Mutating an antibody Fv against Pseudomonas GroES

The target was GroES from Pseudomonas, the co-chaperonin that caps the GroEL folding chamber. The site spanned strands, loops and a short helical segment, with a mix of hydrophobic, polar and charged side chains.

Target sequence: MKLRPLHDRVVIRRSEEETKTAGGIVLPGSAAEKPNRGEIVAVGTGRVLDNGEVRALAVKVGDKVVFGPYSGSNTVKVDGEDLLVMSENEILAVVEG

Starting Fv: VH: EVKLVESGGDLVKPGGSLKLSCAASGFTFDDFGMSWVRQTPDKRLEWVATITEKGAKTYYPDSVKGRFTISRDNAKNTLYLQIDSLKSEDTAIYFCARVPNRDYGSYWGQGTSVTVSS VL: DIVMTQSPATLSVTPGDRVSLSCRASQTIEFLVHWYQQKSHESPRLLIKFASTRISGIPSRFSGSGSGSDFTLSINSVEPEDVGVYYCQNFYRVPETFGGGTKLEIK

Here is the predicted structure of the unmutated complex.
Amino acid sequence: MKLRPLHDRVVIRRSEEETKTAGGIVLPGSAAEKPNRGEIVAVGTGRVLDNGEVRALAVKVGDKVVFGPYSGSNTVKVDGEDLLVMSENEILAVVEG
Amino acid sequence: EVKLVESGGDLVKPGGSLKLSCAASGFTFDDFGMSWVRQTPDKRLEWVATITEKGAKTYYPDSVKGRFTISRDNAKNTLYLQIDSLKSEDTAIYFCARVPNRDYGSYWGQGTSVTVSS
Amino acid sequence: DIVMTQSPATLSVTPGDRVSLSCRASQTIEFLVHWYQQKSHESPRLLIKFASTRISGIPSRFSGSGSGSDFTLSINSVEPEDVGVYYCQNFYRVPETFGGGTKLEIK
Repeated sequence: MKLRPLHDRVVIRRSEEETKTAGGIVLPGSAAEKPNRGEIVAVGTGRVLDNGEVRALAVKVGDKVVFGPYSGSNTVKVDGEDLLVMSENEILAVVEG
Repeated sequence: EVKLVESGGDLVKPGGSLKLSCAASGFTFDDFGMSWVRQTPDKRLEWVATITEKGAKTYYPDSVKGRFTISRDNAKNTLYLQIDSLKSEDTAIYFCARVPNRDYGSYWGQGTSVTVSS
Repeated sequence: DIVMTQSPATLSVTPGDRVSLSCRASQTIEFLVHWYQQKSHESPRLLIKFASTRISGIPSRFSGSGSGSDFTLSINSVEPEDVGVYYCQNFYRVPETFGGGTKLEIK
């Protein structure tokens, strides 16, 4: 089952971060805190502007993204997985490379 | 032109309450999260509350949680801060601020002064 | 909570000097840092968002750099109107936290 986001919404699978010591031992992240990163798994059809036109989104499925501190709380559980749903403008950057 | 105007600051006694307001204009208010940030007399800046653009979520530091309530009326383009059980350490200038996003920066009002004195 | 440490506390300079103001976070905040200028008797004004993006209307002598936990605000030729206090702000985690400020003054 997959979510279909409306308009300027996107669906993001949030990244997990592993923290390693100098000896290579994996530690739990900062007390279950996740990074502000994820991968886009679905996008809406576009943002409806004030003049009625639809602006295409600047991101696409597969993009690795960074978002702000207030965007990580809009979770939806789908098939036992927590996914984030947010507006495109809450995405601050696409990670390249 | 973005404009944020705070009001409602006053001299109050410890244990008292006050409601601050912030009138917003020059931007689409309900597209932005909004915050209150205070500046204490020693010039330190302390974030005290944030509310999301539609009001669905609110956030507070532990120092004010349970005493402060942020709210917004998007029909009136107005942000509020209810501050209860006031303490002397709540003495500060309280600024209304727009939360920045990818496309738009933060903007701060001129502030409203709250003094808690017995 | 993420602690933001600014140095130096006060920086006394001559107009035309190139200066750098330091901000260090107690953990990585990636690029999610903002820089503000507060002149005497004014509210803070956003100069740089997200480490390096200068706000429209801010003079080009201001620039931001850094990522992770170490950030720098640079002024490549200080003007007398730049006197004030400069703050950095963590925008990575709740609670948002500010540095203690760097006071820039003219000799």

None of these binders was made or assayed, so all structures and binding effects are predictions. Numbering runs sequentially along each chain, without an antibody scheme. Binder residues are labelled VH or VL, and the rest belong to GroES. The parent means the best design at the time.

Combining K to G at VH position 57 with V to I at VL position 94 spared predicted affinity, and the parent was kept. Glycine gave up the lysine's contact with target S73, while isoleucine lay against target Y70 as valine had. VH V99 also lost touch with Y70. Unless the effects cancelled, neither lost contact mattered much.

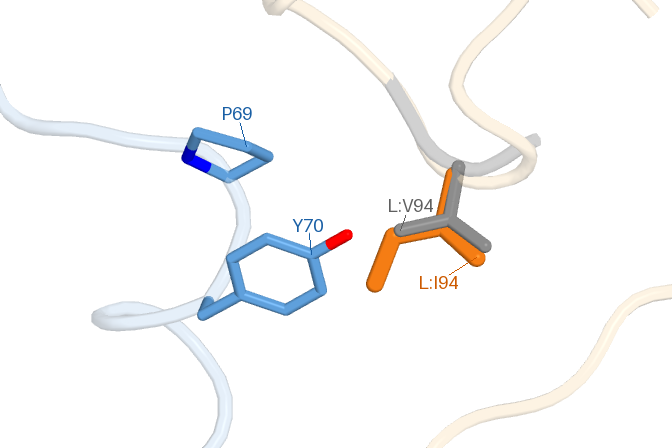
V to I at VL position 94 near target P69 and Y70, with the old side chain gray, the new orange and target residues blue. The close-ups each come from a single predicted structure, whose polar contacts are dashed; the discussion ignores those that don't recur across predictions.

With E to R at VL position 30 and Y to H at VL position 92, the modelled interaction suffered badly. The glutamate had formed a salt bridge with target R37, and the tyrosine had rested on N36 and hydrogen bonded to it through the backbone. The mutant could not be placed reliably. Repulsion between arginines was plausible, but neither mutation was tried alone.

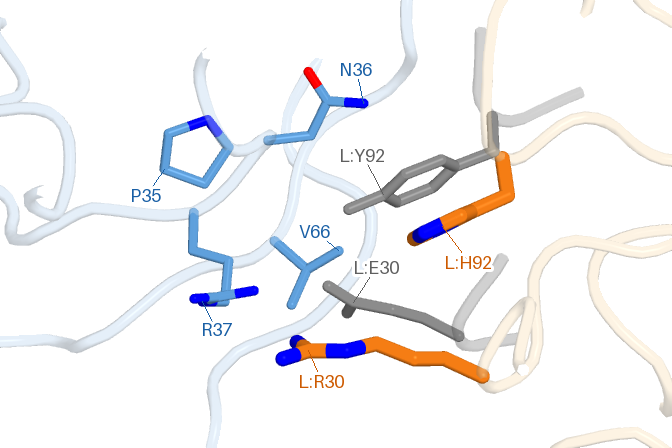
E to R at VL position 30 and Y to H at VL position 92, near target N36 and R37.

Given R to Y at VH position 102 and F to L at VL position 31, recognition was predicted to deteriorate. Tyrosine kept the arginine's contact with target I91 but lost L92 and the salt bridge to E88. Leucine reached only A93, where phenylalanine had also covered V66 and L92. New contacts, including a salt bridge from VH D103 to target R55, apparently did not compensate.

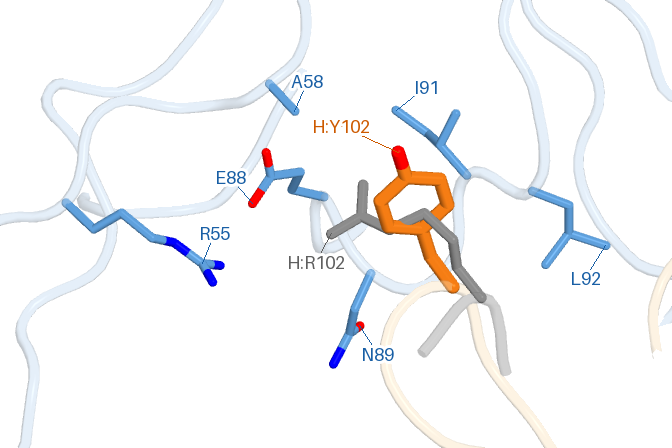
R to Y at VH position 102, with target R55, E88, I91 and L92.

As for K to P at VH position 57, this mutant was expected to bind much like the parent, which stayed. Proline only grazed target S73, where lysine had packed, again suggesting that this contact contributed little.

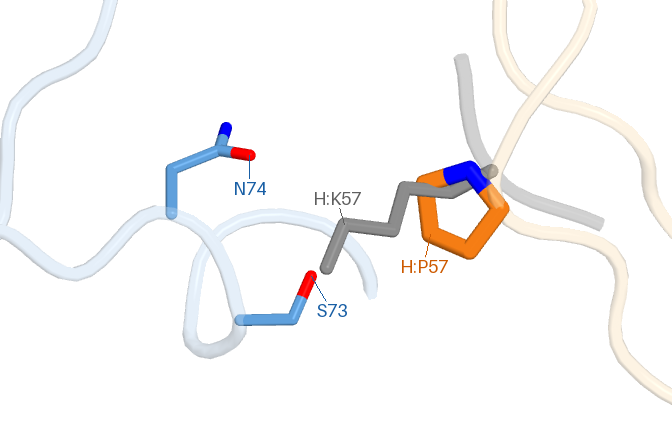
K to P at VH position 57, beside target S73 and N74.

Mutating Y to F at VH position 59 and F to T at VL position 31 compromised predicted affinity. VH F59 still lay on target Y70 but lacked the hydroxyl to bond with S73. The small, polar threonine let go of target V66, L92 and A93. Either loss could have been responsible, and new hydrogen bonds elsewhere did not rescue the mutant.

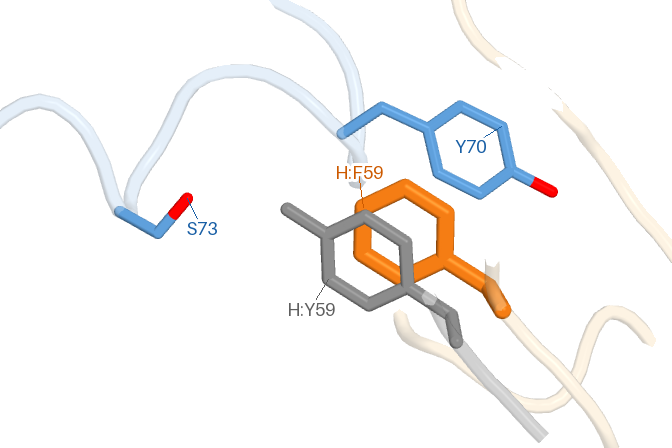
Y to F at VH position 59, with target Y70 and S73.

With L to Q at VL position 32, the computed interaction was essentially unaffected, and the parent stood. Glutamine leaned on target L92 as leucine had, so a polar residue seemed acceptable here. VL Y92 and VL R93 shed contacts with target N36 at no evident cost.

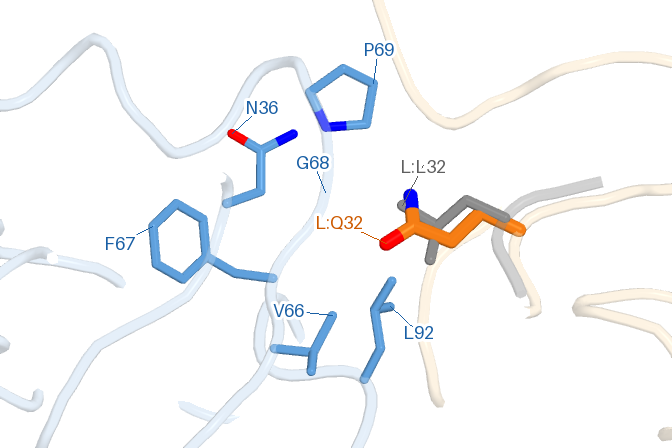
L to Q at VL position 32, near target N36, V66 and L92.

After F to M at VL position 31, recognition was expected to continue about unaltered, so phenylalanine stayed. Methionine lost target L92 but held V66 and A93, and VL L32 picked up V66 too. A flexible hydrophobic side chain could apparently stand in for the ring.

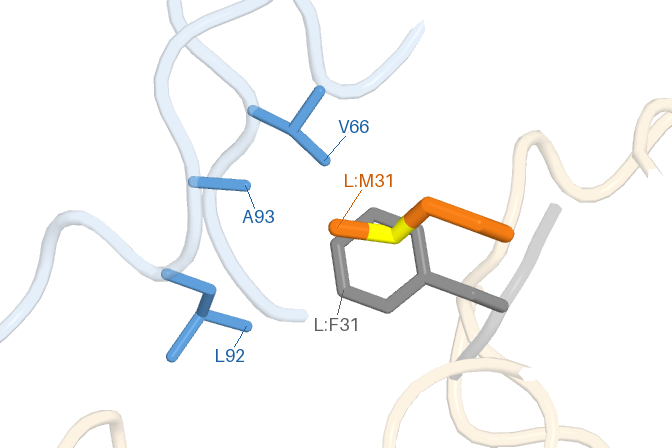
F to M at VL position 31, with target V66, L92 and A93.

Regarding R to P at VH position 102, the prediction was looser binding. Proline touched target L92 but lost I91 and the E88 salt bridge. Both replacements at this position had removed that bridge, suggesting that arginine earned its place despite the like charge of target R55 nearby. Proline may also have strained the loop.

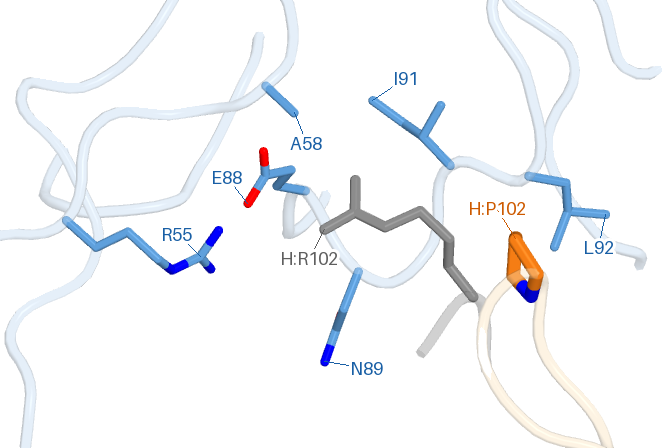
R to P at VH position 102, among target R55, E88, I91 and L92.

The F to W mutation at VL position 91 boosted predicted affinity, and this mutant became the parent. Phenylalanine had covered target P69 and Y70, and tryptophan extended that footprint to G68. Glycine leaves its backbone accessible, which probably suited the broad, flat indole. The gain came even though VH R102 slipped off target L92.

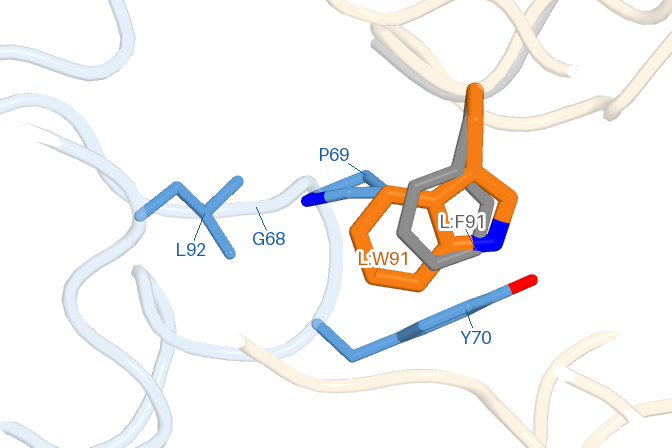
F to W at VL position 91, with target G68, P69 and Y70.

When T to I at VH position 50 was paired with N to D at VH position 101, the modelled interaction suffered severely. Threonine had packed against target Y70 and hydrogen bonded to it, while asparagine had only brushed N89 and L92. No trustworthy binding geometry emerged. Losing the hydroxyl, or adding negative charge near target E88 and E90, might have been to blame.

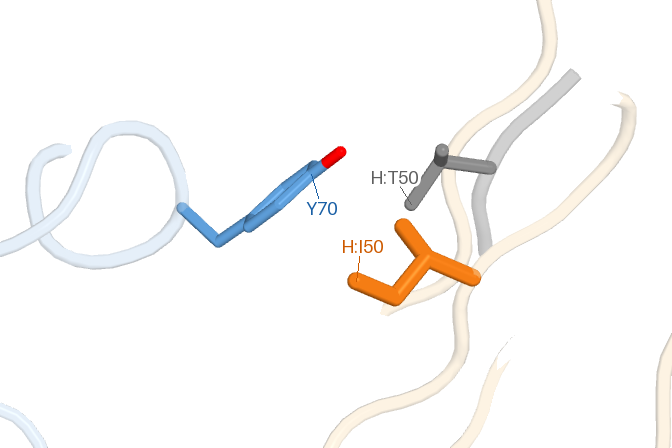
T to I at VH position 50, beside target Y70.

With I to L at VL position 55 and W to F at VL position 91, recognition was predicted to worsen. Neither side chain at VL position 55 engaged the target steadily, whereas the return to phenylalanine gave up G68. This mirrored the earlier single mutation, making the smaller ring the likely cause.

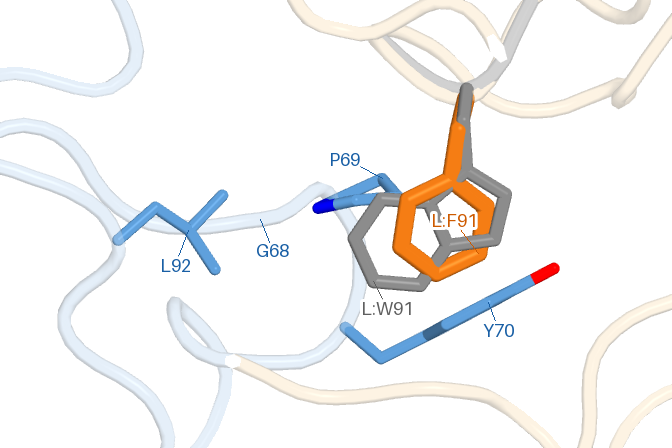
W to F at VL position 91, with target G68, P69 and Y70.

As for Y to F at VL position 92, the mutant was predicted to bind more tightly and became the parent. The backbone hydrogen bond to target N36 survived, though the packing there did not. VL R93 moved away from the like charge of target R14 but lost its bond to the K34 backbone, and VL L32 eased off target L92. Reduced repulsion may have helped, but the contacts offered no clear explanation.

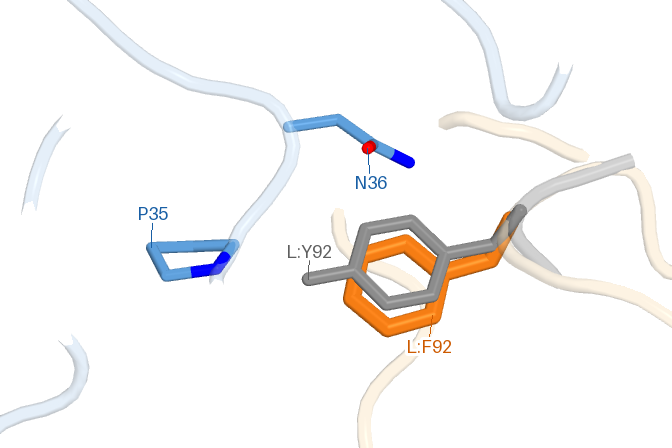
Y to F at VL position 92, next to target P35 and N36.

Together, E to K at VH position 53 and R to N at VL position 93 raised computed affinity, and both were carried forward. Glutamate had sat near the similarly negative target E90, whereas lysine formed a salt bridge with it and a hydrogen bond to S87. Asparagine surrendered the arginine's salt bridge to target E33 and merely skimmed P69. This pair alone could not show which mutation helped.

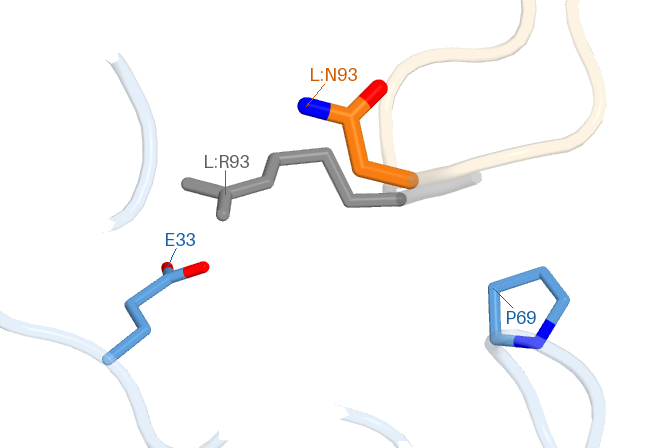
R to N at VL position 93, with target E33 and P69.

For T to Q at VH position 50 plus L to V at VL position 32, the predicted interaction suffered heavily. Threonine had been bonded to target Y70, while leucine by then hardly reached L92. The complex was too uncertain to read new contacts from. Both mutants lacking VH T50 fared very poorly, hinting that a small hydroxyl-bearing residue suited this spot, though each carried another mutation.

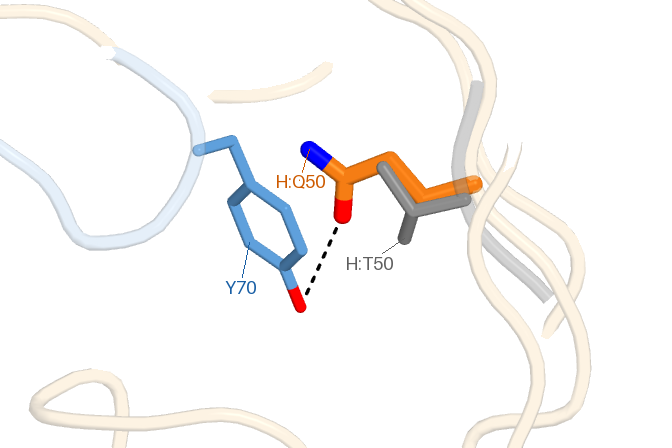
T to Q at VH position 50, beside target Y70.

After F to Y at VL position 31, recognition was expected to deteriorate sharply. Tyrosine made only glancing contact with target V66, L92 and A93, where phenylalanine had packed, although VL W91 gained L92. Since methionine had been tolerated, the likely problem was pushing a hydroxyl into a hydrophobic patch.

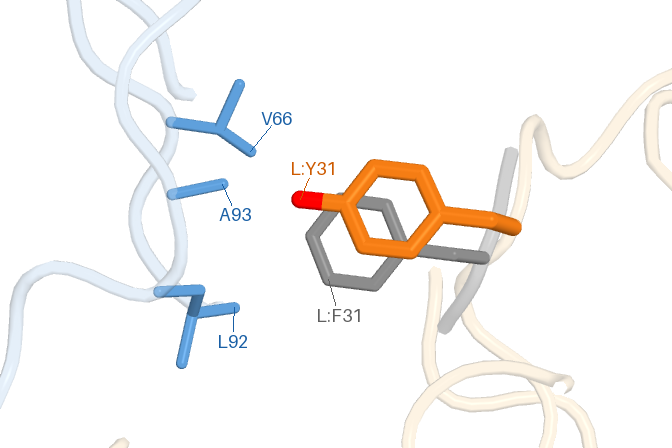
F to Y at VL position 31, with target V66, L92 and A93.

Regarding N to R at VL position 93, modelled binding was about the same as the parent's, so asparagine stayed. Arginine traded a faint touch on target P69 for renewed packing and a salt bridge with E33, without evident benefit. That pointed to VH K53 as the source of the earlier paired gain.

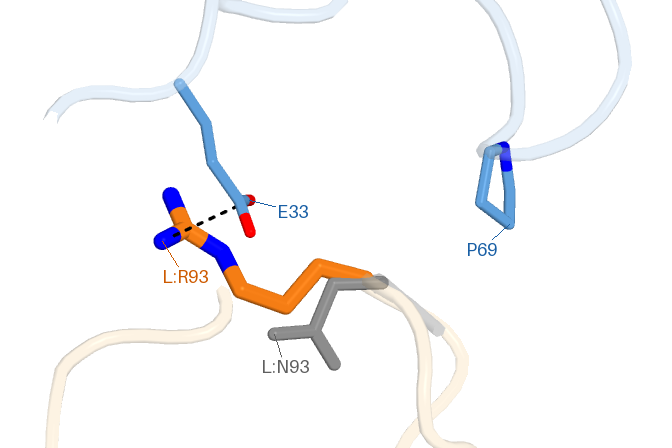
N to R at VL position 93, with target E33 and P69.

The W to Y mutation at VL position 91 compromised predicted affinity. Like phenylalanine, tyrosine covered target P69 and Y70 but missed G68, supporting the idea that the larger ring's reach mattered.

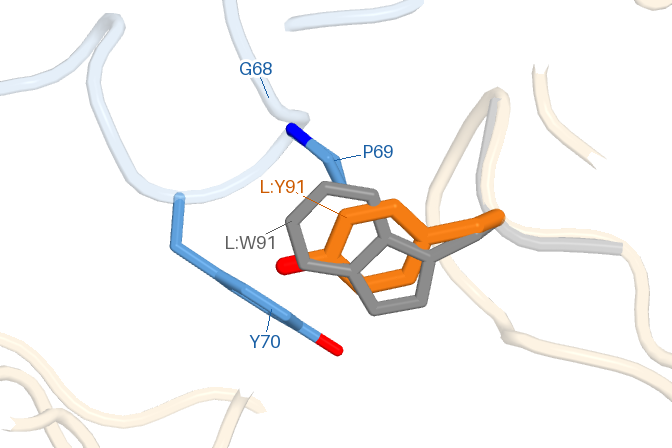
W to Y at VL position 91 near target G68, P69 and Y70, with the old binder overlaid on the new pose.

The best design overall carried E to K at VH position 53 and, in VL, F to W at position 91, Y to F at position 92 and R to N at position 93. Its predicted binding was far better than the starting Fv's, and its interface was modelled with confidence.

Final Fv: VH: EVKLVESGGDLVKPGGSLKLSCAASGFTFDDFGMSWVRQTPDKRLEWVATITKKGAKTYYPDSVKGRFTISRDNAKNTLYLQIDSLKSEDTAIYFCARVPNRDYGSYWGQGTSVTVSS VL: DIVMTQSPATLSVTPGDRVSLSCRASQTIEFLVHWYQQKSHESPRLLIKFASTRISGIPSRFSGSGSGSDFTLSINSVEPEDVGVYYCQNWFNVPETFGGGTKLEIK

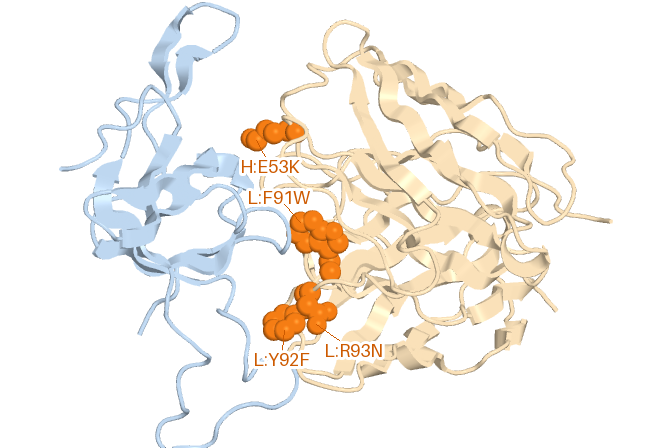
The final complex, with the target pale blue, the binder pale orange and side chains that differ from the start as orange spheres.

The predictions favored a binder that covered the target's G68 to Y70 loop with tryptophan at VL position 91. Target Y70 was further surrounded by VH Y59 and VL V94 and hydrogen bonded by VH T50 and VL E96. The V66, L92 and A93 patch preferred phenylalanine or methionine at VL position 31. The acidic E88 and E90 suited positive partners, arginine at VH position 102 and lysine at VH position 53. Phenylalanine beat tyrosine at VL position 92 for unclear reasons, while VH position 57 and VL positions 32, 93 and 94 allowed some variation.

The predictions argued against tyrosine at VL position 31, smaller rings at VL position 91, proline at VH position 102 and an acid facing target E90. On the weaker evidence of paired mutations, they also favored keeping threonine at VH position 50, a sizeable side chain at VL position 31, and VL E30 opposite target R37.